# Designing a minibinder for an exposed strand of an acyl-CoA thioesterase

An exposed β-strand poses a double chemical problem: its backbone needs hydrogen-bond partners in the proper register, and the side chains around it need a complementary surface. On this target, an acyl-CoA thioesterase from Alcaligenaceae, the strand lies beside a helix bearing aromatic, polar and charged groups. The starting 73-residue minibinder meets the site with its fourth strand and its helix. All structures and binding outcomes here come from computation, not measurement.

Target sequence: MDLQSMLNEQAQAGTGGSFRFEMPVRWGDHDSLDHVNNTVYFRFMEETRVHCARACGIGGPETTRNIVLANVSCTFLRPIHWPAIVLIEKRLLKVGRSSVEFEIEISVKGEEGLCARAHTVVVGIDRETGRSSPWSQTELEGMAKVFAAPEA

Starting binder: SPEPRVKLVEFPYRTERGRRVTIQIFRYADGRPQLVILADDGRPIVTLILPQDETLEELKRYARIVADEVDRQ

A model of the two together, with the target as the first chain:
Amino acid sequence: MDLQSMLNEQAQAGTGGSFRFEMPVRWGDHDSLDHVNNTVYFRFMEETRVHCARACGIGGPETTRNIVLANVSCTFLRPIHWPAIVLIEKRLLKVGRSSVEFEIEISVKGEEGLCARAHTVVVGIDRETGRSSPWSQTELEGMAKVFAAPEA
Amino acid sequence: SPEPRVKLVEFPYRTERGRRVTIQIFRYADGRPQLVILADDGRPIVTLILPQDETLEELKRYARIVADEVDRQ
């Protein structure tokens, strides 16, 4: 079974691994909506995306690939207030030809309940051509290091 | 199938980086607003569901901020 098929089967079965990230809320992260810091959630997801890509070995300075956000949806469930440490868990939903789909869950360390659930689609762009292209075997191996099911 | 929603407003917006988008604001039956930002070809690039309602003016302001933020990414 190839890596892409394995990752997709594990994603569909809900047995794959996840990428976890945490970061503090900054004092200045309040916005004018007071009860919802929705623009701040995009910063949390962007930071996580960069770190996740690096953990996979995709899109670094030694690679030919840029990772761009093609689509985001997000349901905000409850507000986050300063001070807090935000916990972000990213699970692979699907590996496409030149894209990856993720589910992202955002919560606060030491608090029960989810603050937001998001879905994102990212696309791998070849820097030289400016176009998407299929994921390489090396890139799929990098994804598997992070998102394949843990060893029992 | 999608939950019933009522469109409150739709307007064009040009992001700070010059991208043309269409902003749509809906409200679900339970009062939650939904913000949708469409690319110029009609594809949705952002879909947000907020936990509670806001004034329409705040929703419009917020949608423009989100459009700019996502466009930078």

Mutations are always in the binder, and target residues are identified as such.

## 1. p.Val46Phe/p.Asp53Leu/p.Val66Leu

Predicted binding is sharply reduced for this mutant. In the starting design, Val46 on the strand rests against target Val72, Val66 on the helix meets target Phe42, and loop residue Asp53 has no stable partner. The mutant cannot be placed reliably on the target, so its contacts are unknown. Crowding by the two larger interface side chains is one possible cause.

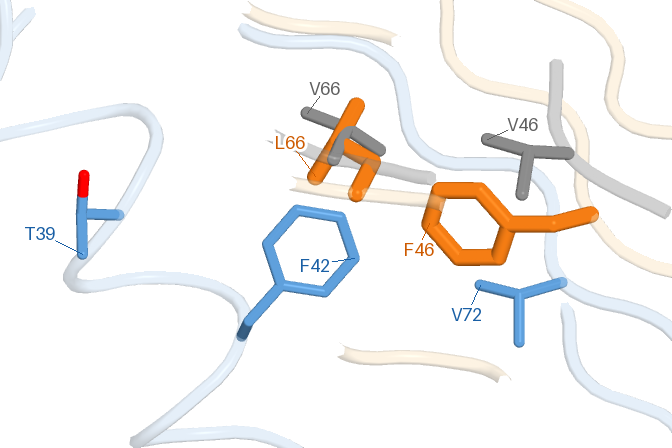
Close-up of p.Val46Phe/p.Val66Leu with target Thr39, Phe42 and Val72, showing old side chains in gray, new ones in orange and target residues in blue. In every panel, a dashed line is a polar contact in that particular model; the text follows the consensus of the predictions, so the two can differ.

## 2. p.Leu48Val/p.Tyr62Trp

Computed binding stays about level with the starting design. Val48 keeps the strand's contacts with target Phe42 and Phe76 but loses target Cys74. On the helix, Trp62 touches only target Asn38, giving up tyrosine's hydrogen bonds to the backbone of target Asn38 and Thr39. Those bonds may therefore be dispensable.

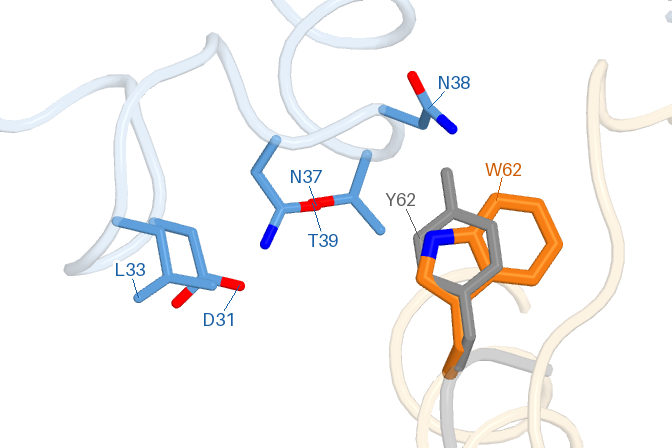
The p.Tyr62Trp mutation beside target Leu33, Asn38 and Thr39.

## 3. p.Ile49Thr

This mutation is predicted to be harmless, without offering a gain. Thr49 loses isoleucine's packing against target Thr75 but retains the backbone hydrogen bonds to target Cys74 and Phe76. Both residues are β-branched and suit a strand, which may explain the tolerance.

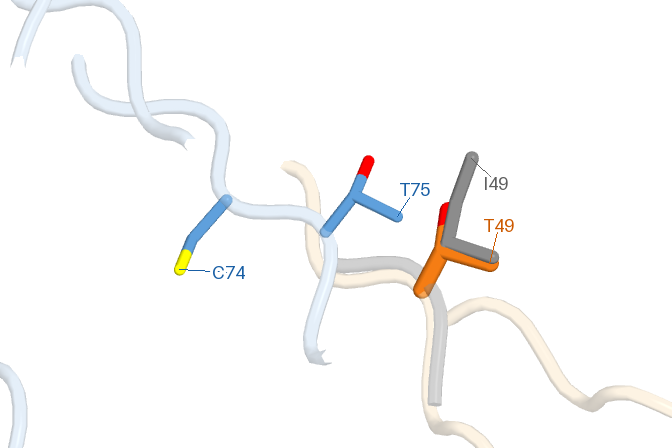
The p.Ile49Thr mutation with target Cys74 and Thr75.

## 4. p.Glu54Ile/p.Ile65Glu

The pair leaves predicted binding essentially unchanged. Loop residue Glu54 hydrogen-bonds to target His35, whereas Ile54 only grazes target Val36. On the helix, Glu65 keeps little of isoleucine's contact with target Thr39. Either these contacts matter little or the two mutations offset each other.

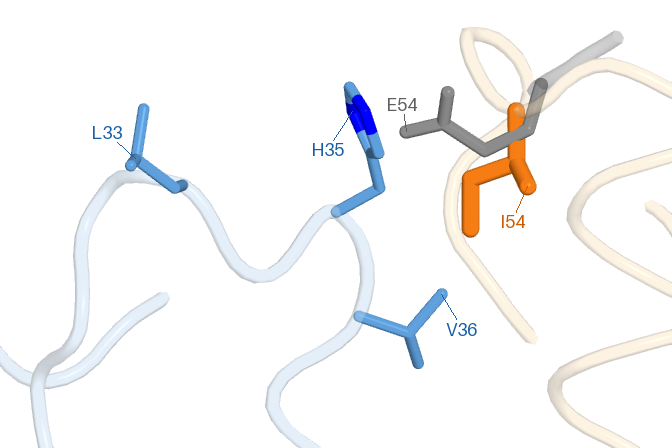
The p.Glu54Ile mutation near target Leu33, His35 and Val36.

## 5. p.Val66Ser/p.Glu69Met

These helix mutations are expected neither to help nor to hurt, so the starting design remains the best design so far. Ser66 still touches target Phe42. Met69 removes a negative charge near target Glu46 and lies against target Thr39 and Phe42. That looks favorable, but placing polar serine against an aromatic ring could cancel the benefit.

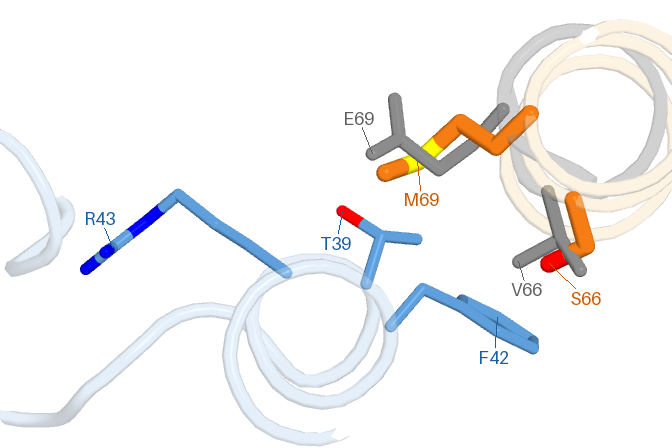
The p.Val66Ser/p.Glu69Met pair with target Thr39, Phe42 and Arg43.

## 6. p.Ile49Thr/p.Leu50Phe/p.Pro51Val

Predicted binding is improved, and all three mutations are carried forward. Thr49 keeps its backbone pairing and here touches target Thr75. Phe50 takes over leucine's contact with target Phe76, while Val51 meets target Leu77 in place of proline's contact with target Phe76.

Since p.Ile49Thr alone makes no clear difference, the gain probably involves the other two. Phenylalanine offers aromatic packing, and valine has the backbone NH that proline lacks. Later models of this design show a backbone hydrogen bond between Val51 and target Phe76.

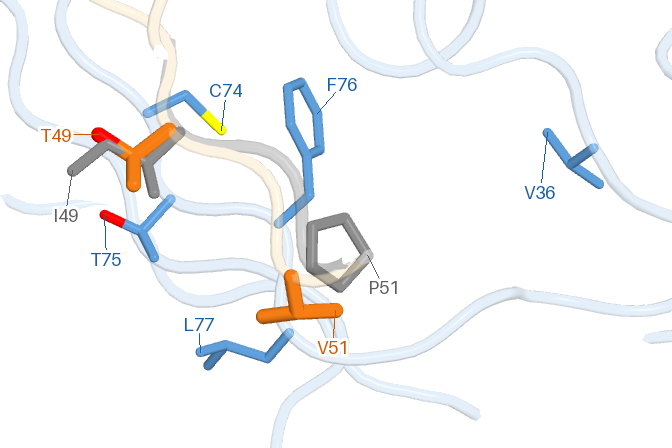
The p.Ile49Thr/p.Pro51Val mutations along target Cys74, Thr75, Phe76 and Leu77.

## 7. p.Tyr62Met

Computed binding goes up, making this the best design so far. Met62 lies against target Thr39 and forgoes tyrosine's hydrogen bonds to the backbone of target Asn38 and Thr39. Elsewhere, Gln73 gains packing against target Arg49. A flexible side chain may let the helix settle better than the rigid rings of tyrosine or tryptophan do.

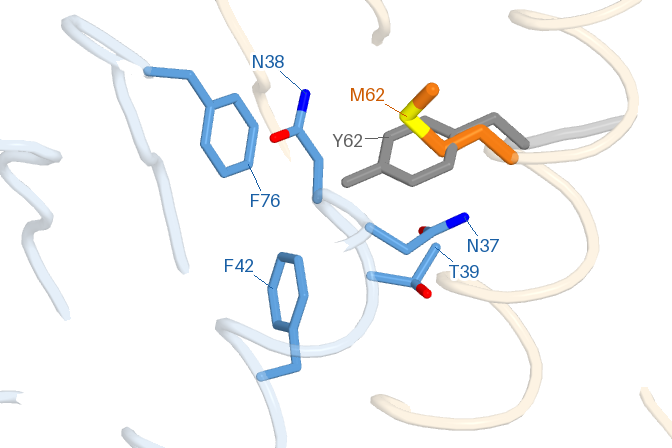
The p.Tyr62Met mutation among target Asn38, Thr39, Phe42 and Phe76.

## 8. p.Val46Met/p.Thr49Leu/p.Gln73Trp

This combination is predicted to destabilize the complex severely. Met46 adds a contact with target Phe42, and Leu49 loses target Thr75. Terminal Trp73 reaches target Phe42 and Met45 but drops glutamine's hydrogen bond to target Arg49. The backbone bond from Val51 to target Phe76 also disappears, as does a salt bridge from Arg72 to target Glu46. The added bulk seems to disturb polar interactions at both ends of the interface.

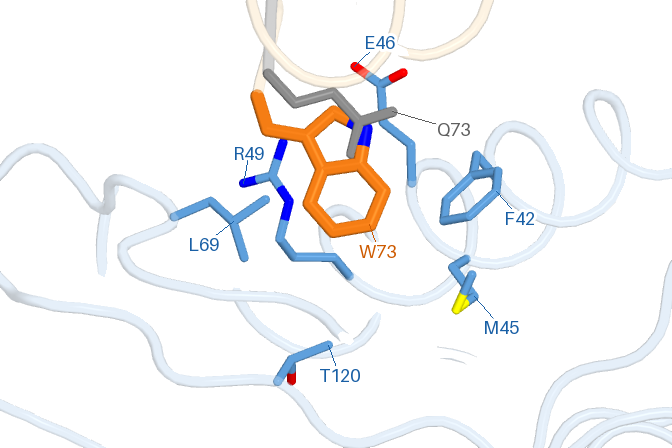
The p.Gln73Trp mutation with target Phe42, Met45, Glu46, Arg49 and Leu69.

## 9. p.Pro44Ser/p.Val46Phe/p.Ile65Val

Here computed binding goes down steeply. Beforehand, the backbone of Pro44 bonds to target Asn71, Val46 meets target Val72, and Ile65 meets target Thr39. Afterward, no dependable binding arrangement emerges. The mutation shared with mutant 1, p.Val46Phe, is the leading suspect, although neither mutant isolates it.

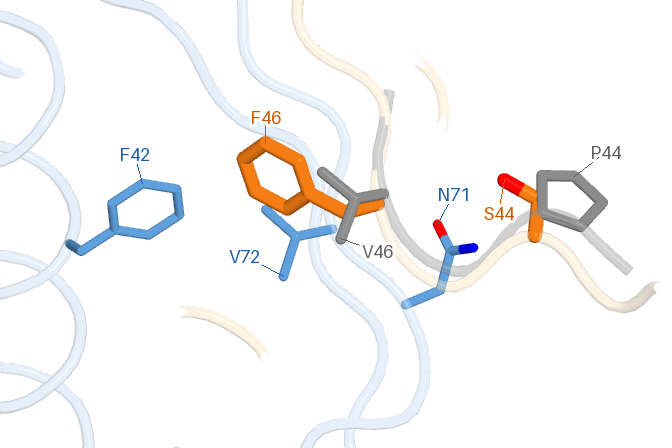
The p.Pro44Ser/p.Val46Phe mutations near target Phe42, Asn71 and Val72.

## 10. p.Thr47Ile

Predicted binding is about unchanged, and the mutation is not kept. Like threonine, Ile47 pairs with the backbone of target Val72 and Cys74 and leans on target Ser73. Either β-branched residue appears to serve, and losing the nearby bond from Pro44 to target Asn71 has no evident cost.

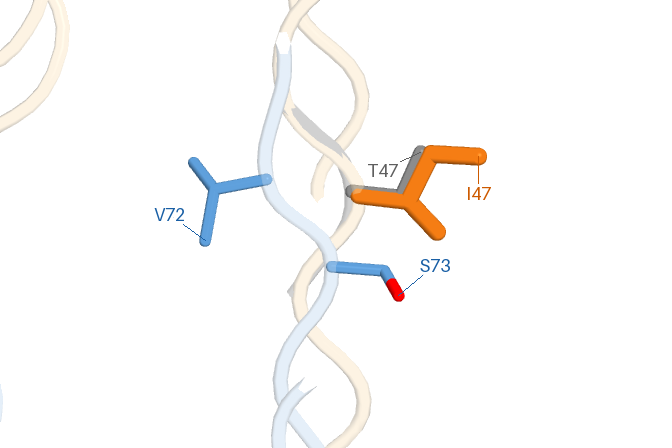
The p.Thr47Ile mutation opposite target Val72 and Ser73.

## 11. p.Ile45Thr/p.Val66Leu/p.Arg72His

Together these are predicted to be very harmful. Thr45 preserves the backbone bond to target Val72, and Leu66 touches target Thr39 as well as Phe42. However, His72 loses the salt bridge to target Glu46, and Gln73 no longer packs against target Arg49. The lost charge pair could contribute, as could the extra bulk of Leu66, also present in mutant 1.

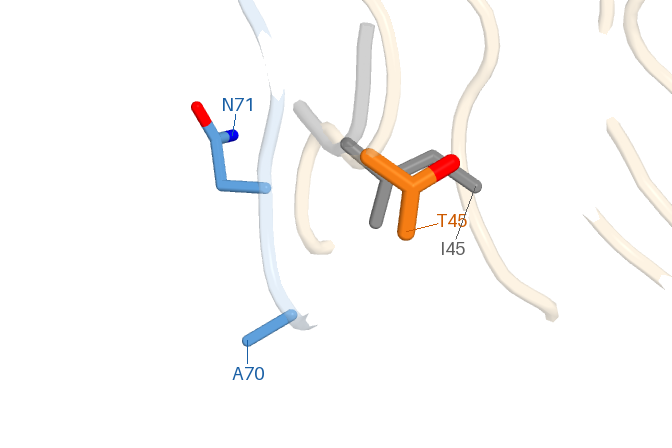
The p.Ile45Thr mutation beside target Ala70 and Asn71.

## 12. p.Ile45Val/p.Gln52Leu/p.Gln73Met

This set is expected to hurt binding. Val45 keeps its backbone pairing, and Leu52 makes fuller contact with target Pro79 than glutamine does. Met73 bonds to target Arg49 only through its backbone, and the Arg72 salt bridge is lost. Weaker polar contacts at the binder's end may outweigh the new loop packing.

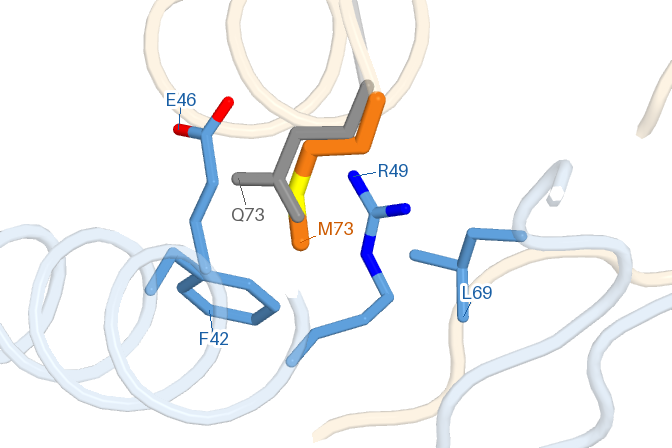
The p.Gln73Met mutation with target Phe42, Glu46, Arg49 and Leu69.

## 13. p.Gln73Asn

Shortening this side chain by one methylene reduces predicted binding. Asn73 still touches and hydrogen-bonds to target Arg49, but no longer rests against target Glu46 and Leu69. Because the amide survives and nothing else is mutated, glutamine's reach appears to matter.

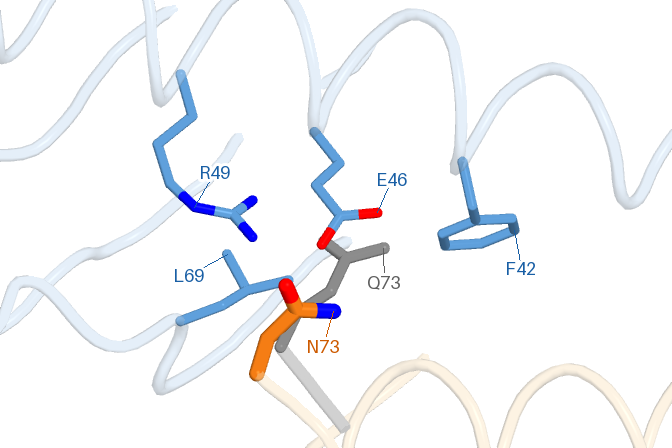
The p.Gln73Asn mutation amid target Phe42, Glu46, Arg49 and Leu69.

## 14. p.Ala39Glu/p.Val51Phe/p.Arg72Asp

The trio is predicted to destabilize the complex. Binder position 39 has no lasting target contact before or after, while Phe51 extends the loop's packing to target Arg78 and Pro79. Asp72 loses the salt bridge to target Glu46, and Gln73 slips off target Leu69. The charge reversal is a plausible but unproven cause.

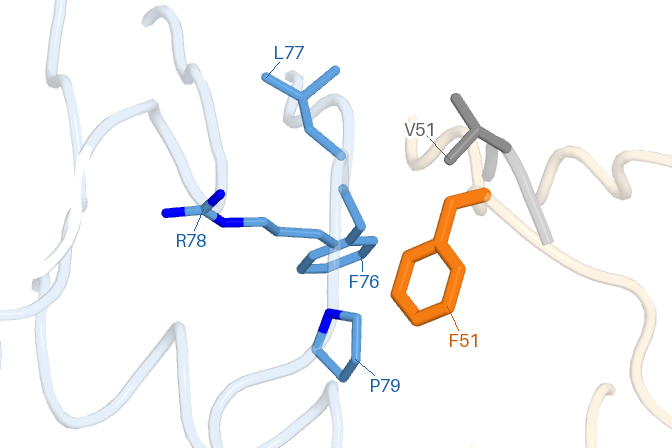
The p.Val51Phe mutation along target Phe76, Leu77, Arg78 and Pro79.

## 15. p.Thr47Ile/p.Glu54Ile

This pair is predicted to be helpful, and both mutations join the best design so far. Ile47 retains the backbone pairing and the contact with target Ser73, while Ile54, like glutamate before it, merely brushes target Asn38. Pro44 again loses its bond to target Asn71. These contacts do not explain the gain. Comparison with mutant 10 points to Ile54, alone or together with Ile47, although mutant 4 carries it in another setting without benefit.

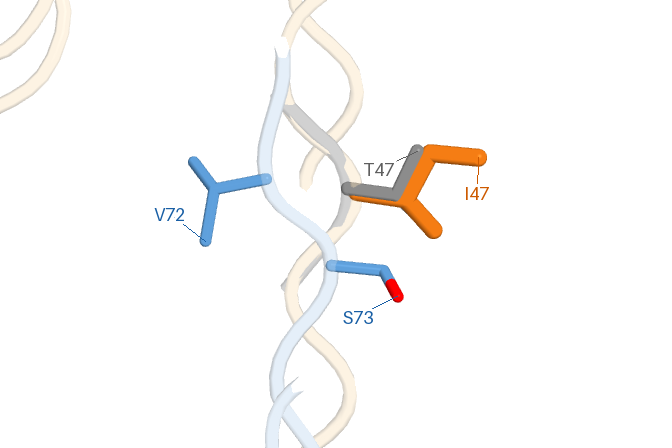
The p.Thr47Ile mutation next to target Val72 and Ser73.

## 16. p.Ile45Val/p.Met62Leu

Computed binding goes down, so neither mutation is kept. Val45 retains the backbone bond to target Val72, and Leu62 touches target Asn38 and Thr39 just as methionine now does. The contacts offer no explanation, though branched leucine might fit less easily, or the smaller valine might support the strand less well.

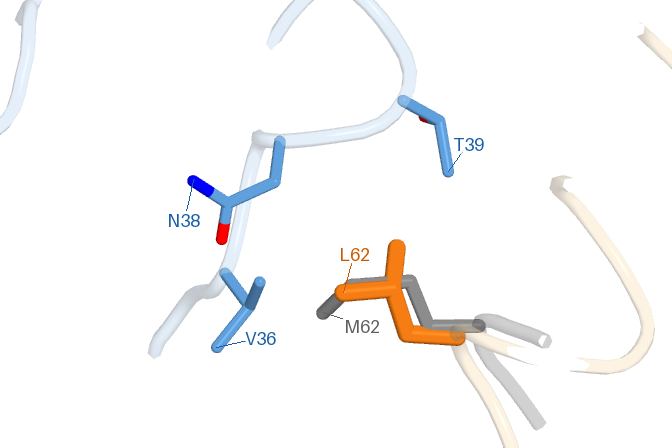
The p.Met62Leu mutation near target Val36, Asn38 and Thr39.

## What the predictions favor

The best design overall is mutant 15, carrying p.Thr47Ile/p.Ile49Thr/p.Leu50Phe/p.Pro51Val/p.Glu54Ile/p.Tyr62Met. Its predicted binding is greatly improved over the start, and its interface is modelled with confidence.

Final binder: SPEPRVKLVEFPYRTERGRRVTIQIFRYADGRPQLVILADDGRPIVILTFVQDITLEELKRMARIVADEVDRQ

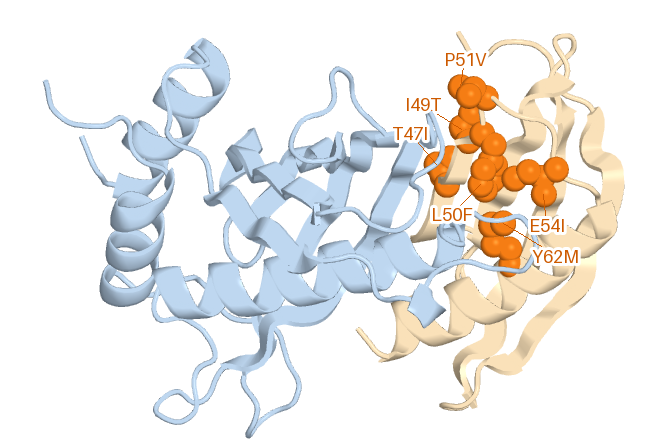
The whole final complex, with the target in pale blue, the binder in pale orange and side chains that differ from the start as orange spheres.

The predictions favor a binder whose positions 45, 47, 49 and 51 pair with the backbone of target Val72, Cys74 and Phe76, using β-branched side chains. Between them, Val46, Leu48 and Phe50 provide hydrophobic cover for target Val72, Phe42 and Phe76. On the helix, flexible methionine is preferred at 62, while Ile65, Val66 and Val70 cover target Thr39 and Phe42. Position 73 favors glutamine, which hydrogen-bonds to target Arg49 while reaching target Glu46 and Leu69.

The predictions argue against shortening Gln73. They also caution against enlarging Val46 or Val66 and replacing Ile45 or Arg72, though that evidence comes only from combined mutations, and the Arg72 salt bridge is not a steady feature of the final model. Extra hydrophobic contact is not expected to help when it comes at the expense of strand pairing or the polar contacts at the binder's end.